# Shaping a minibinder against a bacterial dehydratase

A phenylalanine sits in a loop of the target, offering its aromatic ring to a binder's helices. The target is 3-hydroxylacyl-(acyl carrier protein) dehydratase from Desulfovibrionaceae, and the binder has 85 residues. All structures and outcomes here come from computer prediction, with no laboratory measurement.

Target sequence: MKLPVKAEKVLPHRGRMLLIDTVTSAEDGAGTVTTRLPANSISRTADGRIFAPFYIELVAQAYAAICGYSFLSRDIPVPEGYLVGVQKFEIHQNPPADCPFESQLIISVQTLGSFDGFAVVEGVVSCDSKVIAEGKIKVFVPEDAATESRINESTVALSGASESKTQ

Starting binder: MTPEEAFARYGPSASRVGVAAALYMEGLTEDTKPAEAYARWAKALREFFGPDEEADVEVELEPDPDDPDGLPKKITIDIEIRPKQ

Predicted structure:
């Protein structure tokens, strides 16, 4: 699978909650994705700013896309994962916290460590070469959910824990 | 709206953080101050945890001294999700 690739090819997210567009690099649990969030994005307040918790979702989707790309490029089913923590996730809003509607956001993710099904991932969101959000997320892939013979329909996302119980 | 309805509306693969943010945004009025907005979002997020989970959601706002009721200079979010006792 050649890069760049549309995120929808490596993620199960669809519709208005698919916030990332393109995977531009992916290697060894690290990578970069890009997106543009239009004025009518569900992430934007009436004044055009991105509501801060959506930066966490951007990082989570970026990491899921990086991992999804890696598994799919190796013809391995993508395991289900869960967001289990957010650590010191900082959003810098003043000034210039804005990201204009047509500006490209760049989301970089890097696995800082992984152990026993857990991964700690650093995420950085930039616009116009300025860091606007950064922090760490923790992801868990249960051993039962991670077996190649028992891959559920979900990928790395916090909602997967609730949704997987209904599937 | 229930968590189940929210995931059906916004997609089953989105994180609880993102779905709770989307639900809050649909209820947002122009009059809501930033500190209140994050408190409401944090409360909404806690509704998405099942009976076997609990979460600590901490939102820290660094105010702009020139506009303390306006946009904060920095927002820091910490979330810890764990099994109940």
């Amino acid at each position: 699978m050649k890069l760049p690739v549309k995120a929808e090819k490596v993620l199960p997210h669809r519709g208005r909650m698919l916030l990332i567009d393109t995977v531009t690099s992916a290697e060894d649990g690290a990578g970069t994705v890009t997106t543009r969030l239009p004025a009518n994005s569900i992430s934007r307040t009436a004044d055009g700013r991105i509501f801060a918790p959506f930066y966490i979702e951007l990082v989570a989707q970026a990491y899921a896309a990086i991992c999804g790309y890696s598994f799919l490029s190796r013809d391995i089913p993508v395991p289900e994962g869960y967001l289990v923590g957010v650590q010191k996730f900082e959003i810098h809003q003043n000034p210039p916290a804005d990201c204009p509607f047509e500006s490209q956001l760049i989301i970089s993710v890097q696995t800082l460590g992984s152990f026993d099904g857990f991964a700690v991932v650093e995420g950085v969101v930039s616009c116009d070469s300025k860091v606007i959000a950064e922090g760490k997320i923790k992801v868990f892939v249960p051993e039962d959910a991670a077996t190649e013979s028992r891959i559920n329909e979900s990928t790395v996302a916090l909602s997967g824990a609730s949704e997987s119980k209904t599937q | 709206m229930t968590p189940e309805e929210a995931f059906a509306r916004y997609g089953p693969s989105a994180s609880r953080v993102g779905v709770a943010a989307a639900l809050y945004m649909e209820g947002l009025t122009e009059d809501t101050k930033p500190a209140e907005a994050y408190a409401r979002w944090a409360k909404a997020l806690r509704e998405f945890f099942g009976p076997d989970e609990e979460a600590d959601v901490e939102v820290e706002l660094e105010p702009d001294p020139d506009d303390p009721d306006g946009l904060p200079k920095k927002i820091t979010i910490d979330i810890e999700i764990r099994p109940k006792q």

That phenylalanine is target F51. The binder's helices cover it and nearby P53, while the binder's second strand pairs with the target between V84 and Q93. Each candidate is compared with the parent sequence, the best design so far. Edits always refer to the binder.

## The paired strand

Q: What happens when I79E puts a charge in the second strand?

A: The candidate comes out behind in the prediction. Isoleucine rests against target V86 and shares a backbone hydrogen bond with it; glutamate loses both interactions and only grazes target V84. A carboxylate probably suits these nonpolar neighbours poorly.

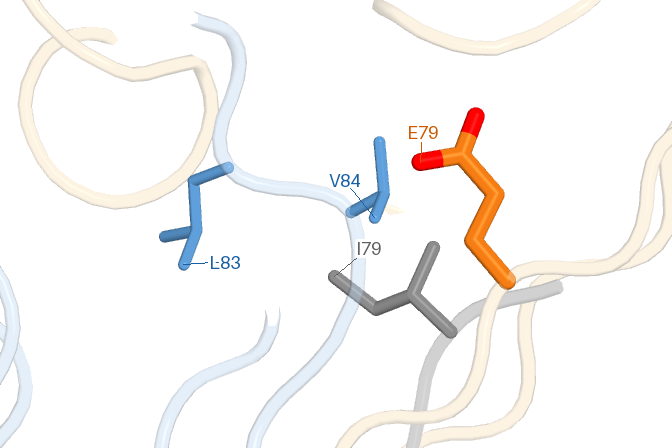
I79E near target L83 and V84, with the old binder overlaid on the new pose, the old side chain gray, the new orange and target residues blue. Here and below, any dashes link polar atoms that lie close in one sampled model; the text goes by what most predictions agree on, which may be fewer bonds.

Q: How about F7K+T76I, in the first helix and second strand?

A: This pair scores about level with the parent sequence. Position 7 has no stable target contact either way, and isoleucine meets target K88 and E90 as threonine does, suggesting that the hydroxyl is dispensable.

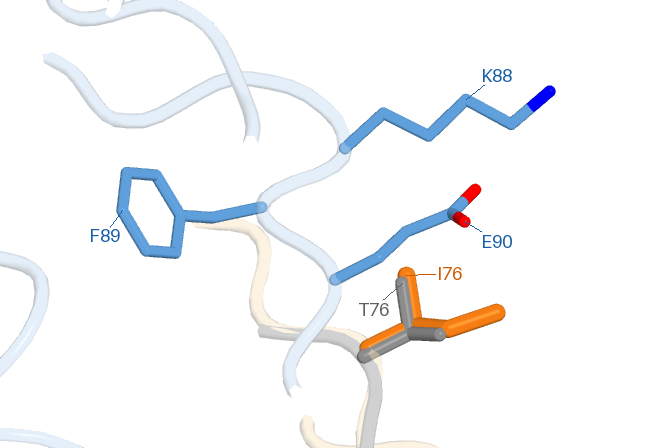
T76I beside target K88, F89 and E90.

## The helices and their loops

Q: What follows from R16E, a charge reversal in the second helix?

A: The prediction hardly moves. Arginine only brushes target L83, and glutamate finds no lasting partner, so there seems to be little to lose.

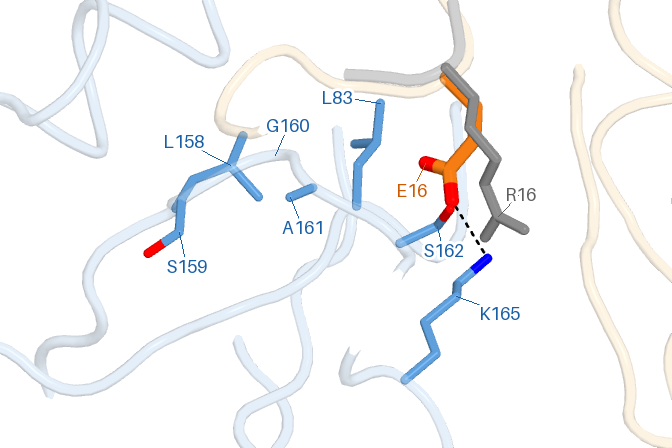
R16E with target L83, L158 to S162, and K165.

Q: Where does Y38M+F48T, in the third helix, leave the design?

A: It comes out ahead in the prediction and becomes the parent sequence. Methionine keeps tyrosine's contacts with target F51 and P53 but drops A52, while position 48 has no persistent contact before or after. A flexible nonpolar chain may fit these rings better, though neither edit can be credited separately.

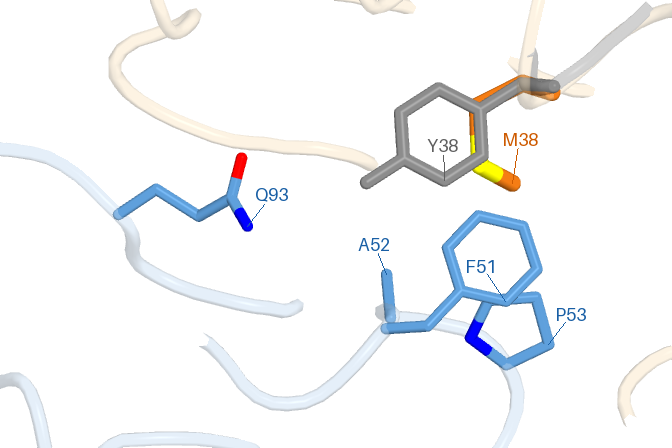
Y38M among target F51, A52, P53 and Q93.

Q: How does that patch take V17I+W41F, in the second and third helices?

A: The candidate scores below the parent sequence. Position 17 keeps target I56 and L83 but loses P53, and the smaller ring at 41 still meets target F51 and P53. Binder S15 also loses its backbone hydrogen bond to target E57 and its contact with L83. Both edits are hydrophobic, so shape may be the issue at either position.

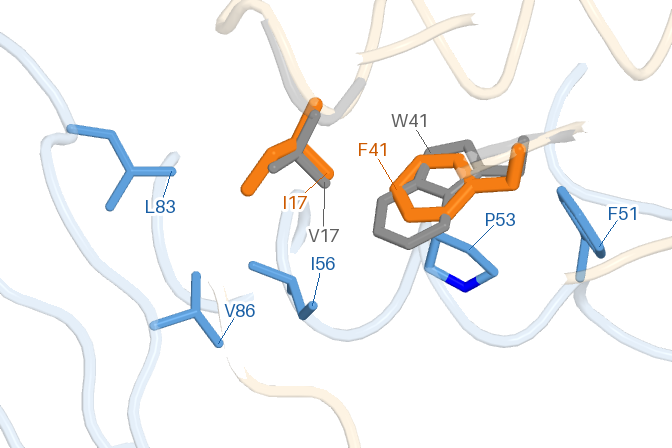
V17I+W41F with target F51, P53, I56, L83 and V86.

Q: What if Y24D trades a second-helix ring for an acid?

A: The result is roughly a tie. Aspartate still touches target F51, suggesting that position 24 needs no ring. Farther away, binder I81 loses its backbone hydrogen bond to target V84 without evident cost.

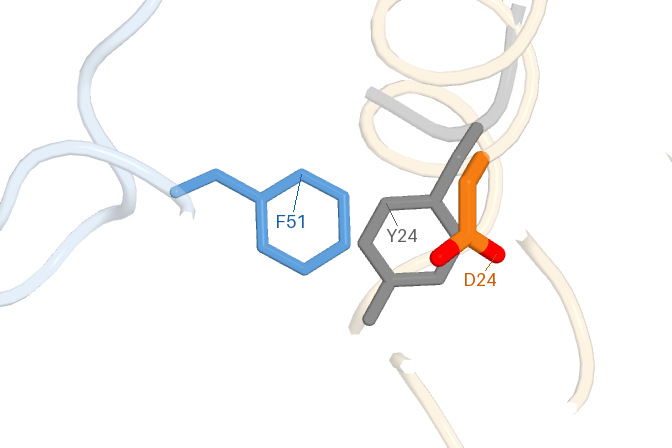
Y24D next to target F51.

Q: What comes of F49L, in the loop after the third helix?

A: It scores above the parent sequence and is carried forward. Neither residue makes sustained contact with the target, so the contacts leave this gain unexplained.

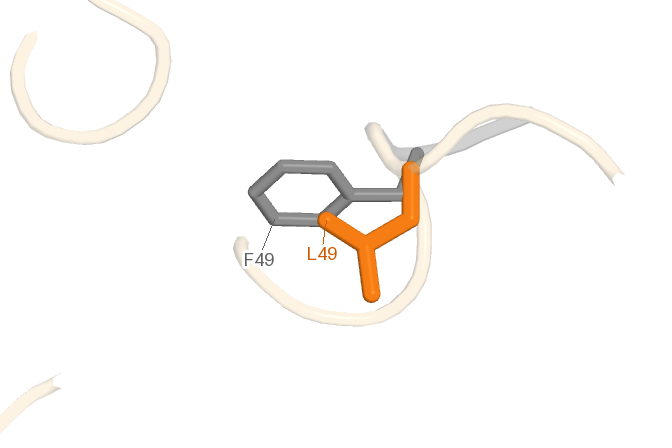
F49L, with no target residue near enough to draw.

Q: How does Y10F+P12G fare, in the first helix and the following loop?

A: It finishes about even. Phenylalanine retains tyrosine's contacts with target M17 and I42 and adds target R16, so the ring seems sufficient. Neither residue at 12 engages the target consistently.

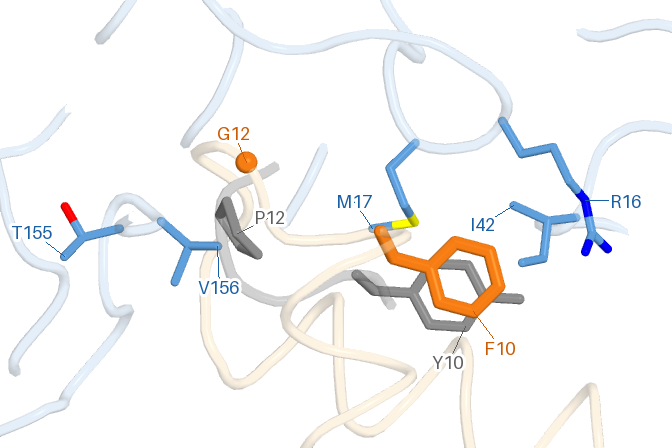
Y10F+P12G with target R16, M17, I42, T155 and V156.

## The target's strands and neighbouring loops

Q: What does R16F+I81N do to the second helix and second strand?

A: The design falls far behind in the prediction. Position 16 exchanges the hydrogen bond it now makes to target L83's backbone for packing against that residue. Asparagine at 81 only skims target V84, where isoleucine both packs and pairs backbones. Since the Y24D candidate tolerates losing that pairing, lost hydrophobic packing is a plausible cause, but R16F may contribute.

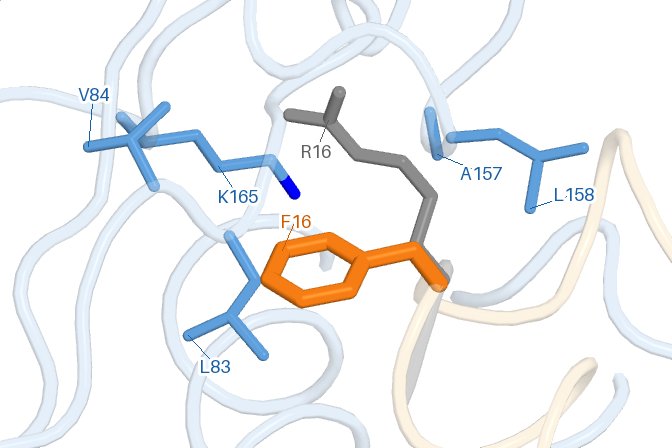
R16F near target L83, V84, A157, L158 and K165.

Q: And R16H+D64F, which joins that helix position with a loop edit?

A: Little changes in the prediction. Histidine gives up the hydrogen bond to target L83, while phenylalanine loses aspartate's bond to target N94 and lightly touches Q93. Neither bond appears essential.

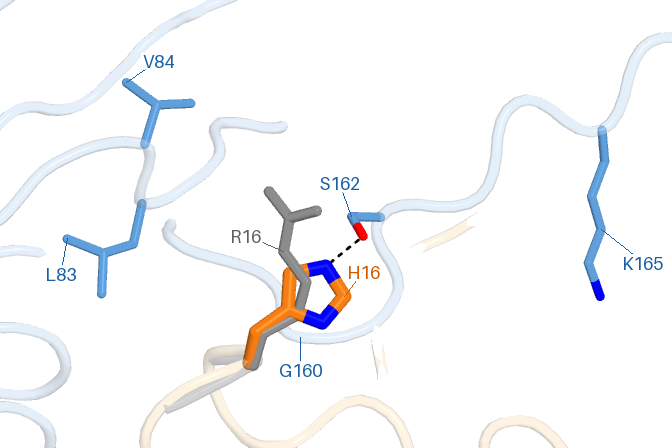
R16H near target L83, V84, G160, S162 and K165.

Q: What does T76I do on its own?

A: It scores much like the parent sequence. Both side chains are branched near the backbone and lie against target K88 and E90, which may make them interchangeable.

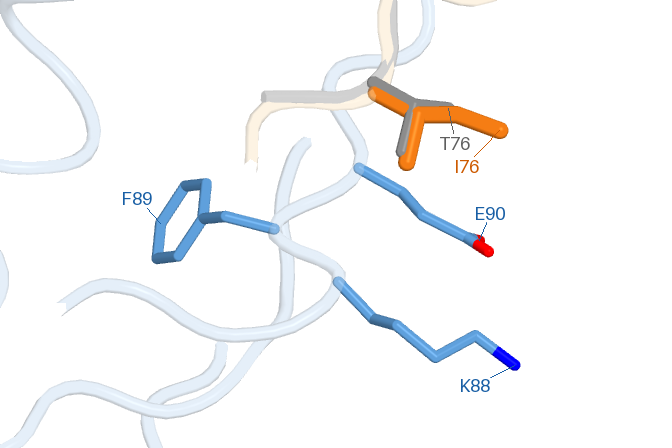
T76I alongside target K88, F89 and E90.

Q: How does the design respond to S13Q+W41E, in a loop and the third helix?

A: It scores far below the parent sequence, and the binder shifts position. Glutamine loses serine's packing and backbone hydrogen bond with target H13, just reaching L83. Glutamate loses tryptophan's contacts with target F51 and P53, and binder V17 also leaves P53. A charge probably cannot replace a broad ring on this nonpolar patch, although the two edits' effects cannot be separated.

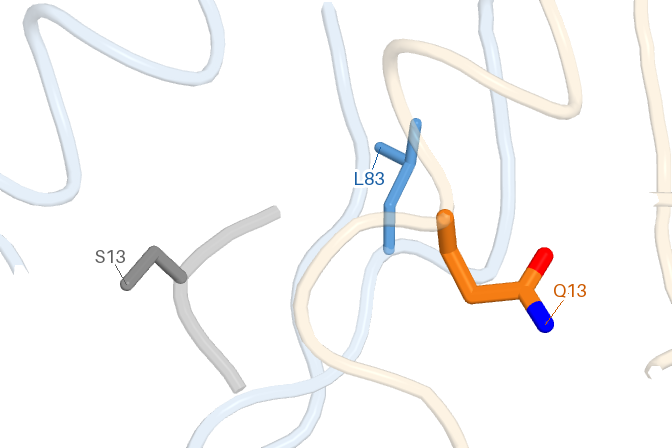
S13Q near target L83, with the old binder overlaid on the new pose.

Q: What about K73L+P83S, toward opposite ends of the second strand?

A: The outcome is essentially unchanged. Leucine preserves lysine's hydrogen bond to target Q93, which involves only backbone atoms. Position 83 has no regular target partner in either form.

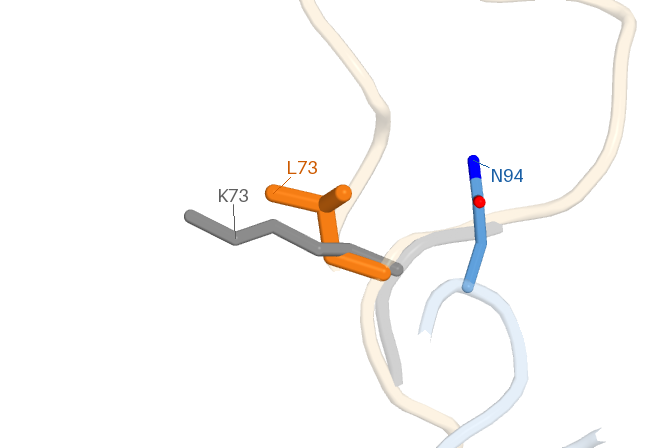
K73L beside target N94.

Q: What happens when D78E lengthens an acid in that strand?

A: Candidate and parent sequence are about level. A hydrogen bond to target K88's backbone gives way to packing against the same residue, perhaps an even trade.

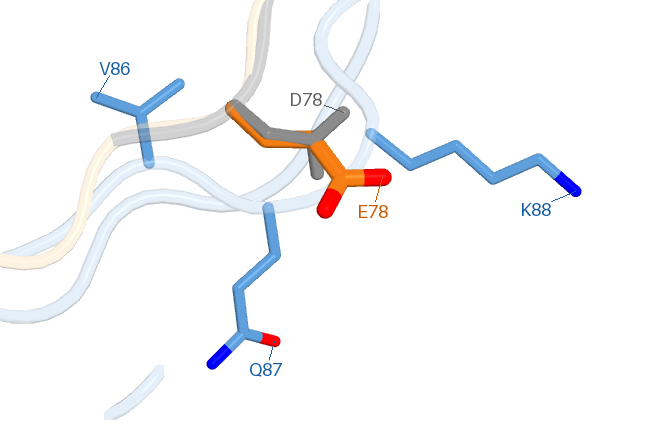
D78E with target V86, Q87 and K88.

Q: Where does Y24A+I79V land, with smaller side chains in both helix and strand?

A: It comes out ahead in the prediction, and both edits are kept. Alanine still touches target F51, and valine preserves the packing and backbone bond with target V86. Elsewhere, binder S15 gains a backbone bond to target L158, while binder R16 and M25 meet target G160 and I42, respectively. Less bulk may let the binder settle differently, but each edit's share is unknown.

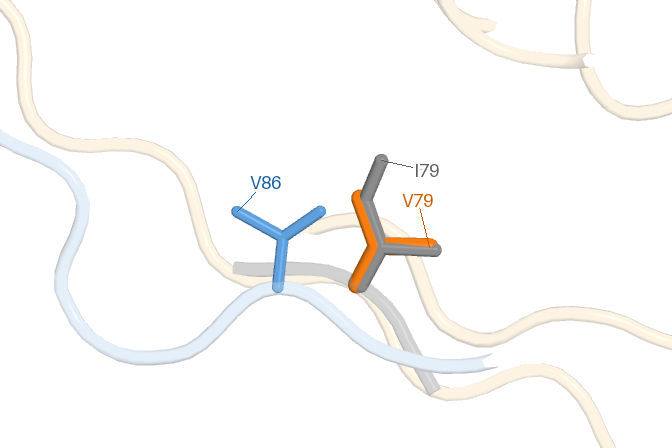
I79V against target V86.

Q: What is the effect of the loop edits A14Q+D52Y?

A: They leave the prediction about where it stands. Alanine touches target M17 and pairs backbones with S159 and G160, whereas glutamine merely grazes target H13 and E80. Position 52 has no firm contact either way. A new backbone hydrogen bond from binder G18 to target E57 may offset some losses, but the contacts do not fully explain the tie.

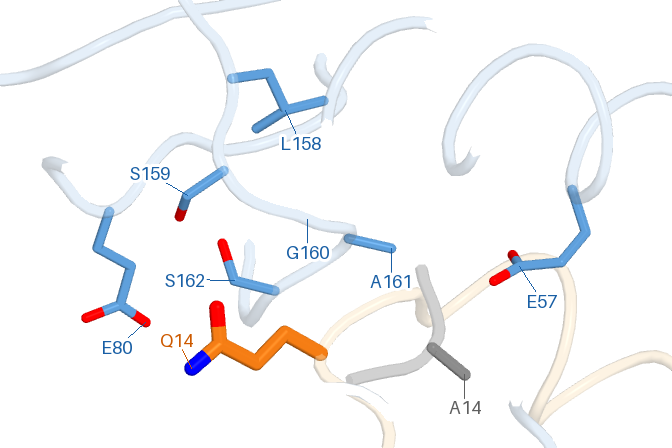
A14Q with target E57, E80 and L158 to S162.

Q: How does A21V+I75L compare, in the second helix and second strand?

A: It scores below the parent sequence. Valine adds target P53 to alanine's contacts with F51 and F54. Leucine keeps the packing and backbone bond with target I91 but loses Q93, and binder A14 loses its bond to target S159. Crowding at 21 or altered branching at 75 could be responsible.

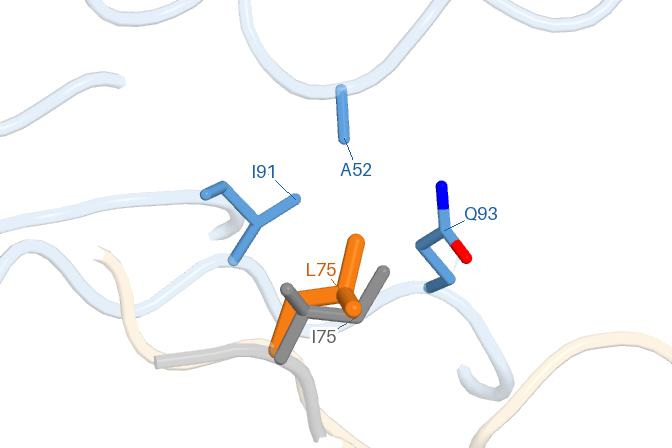
I75L near target A52, I91 and Q93.

## The whole interface

The best design carries Y24A+Y38M+F48T+F49L+I79V. It scores far above the start, and its interface is predicted with confidence.

Final binder: MTPEEAFARYGPSASRVGVAAALAMEGLTEDTKPAEAMARWAKALRETLGPDEEADVEVELEPDPDDPDGLPKKITIDVEIRPKQ

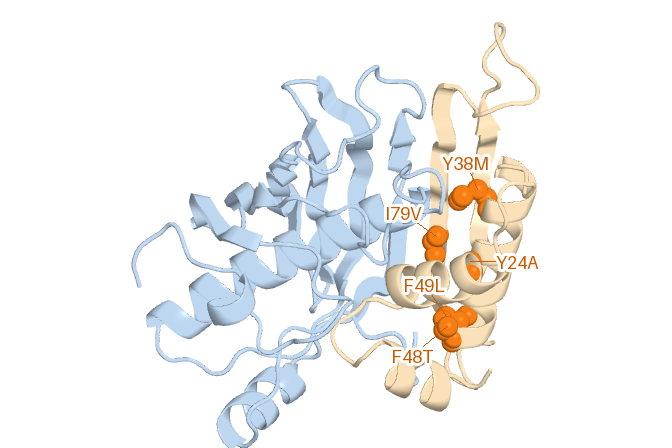
The final complex, with the target pale blue, the binder pale orange and side chains that differ from the start as orange spheres.

The predictions favor a binder strand that pairs with the target's backbone and presents branched hydrophobic side chains: I75, I77, V79 and I81 facing target I91, I56, V86 and V84. Binder positions 73, 76 and 78 tolerate the substitutions tried.

Around target F51 and P53, they favor nonpolar cover of mixed sizes: compact V17, A21 and A24, flexible M25 and M38, and the broad ring of W41. Binder S13, A14 and S15 supply small residues near target H13, E57 and L158 to G160, while leucine is preferred to phenylalanine at binder position 49.

The clearest thing to avoid is glutamate at binder position 79. Evidence from paired edits also argues strongly against S13Q+W41E and R16F+I81N, which both put polar groups at hydrophobic contacts, and against reshaping the packing with V17I+W41F or A21V+I75L.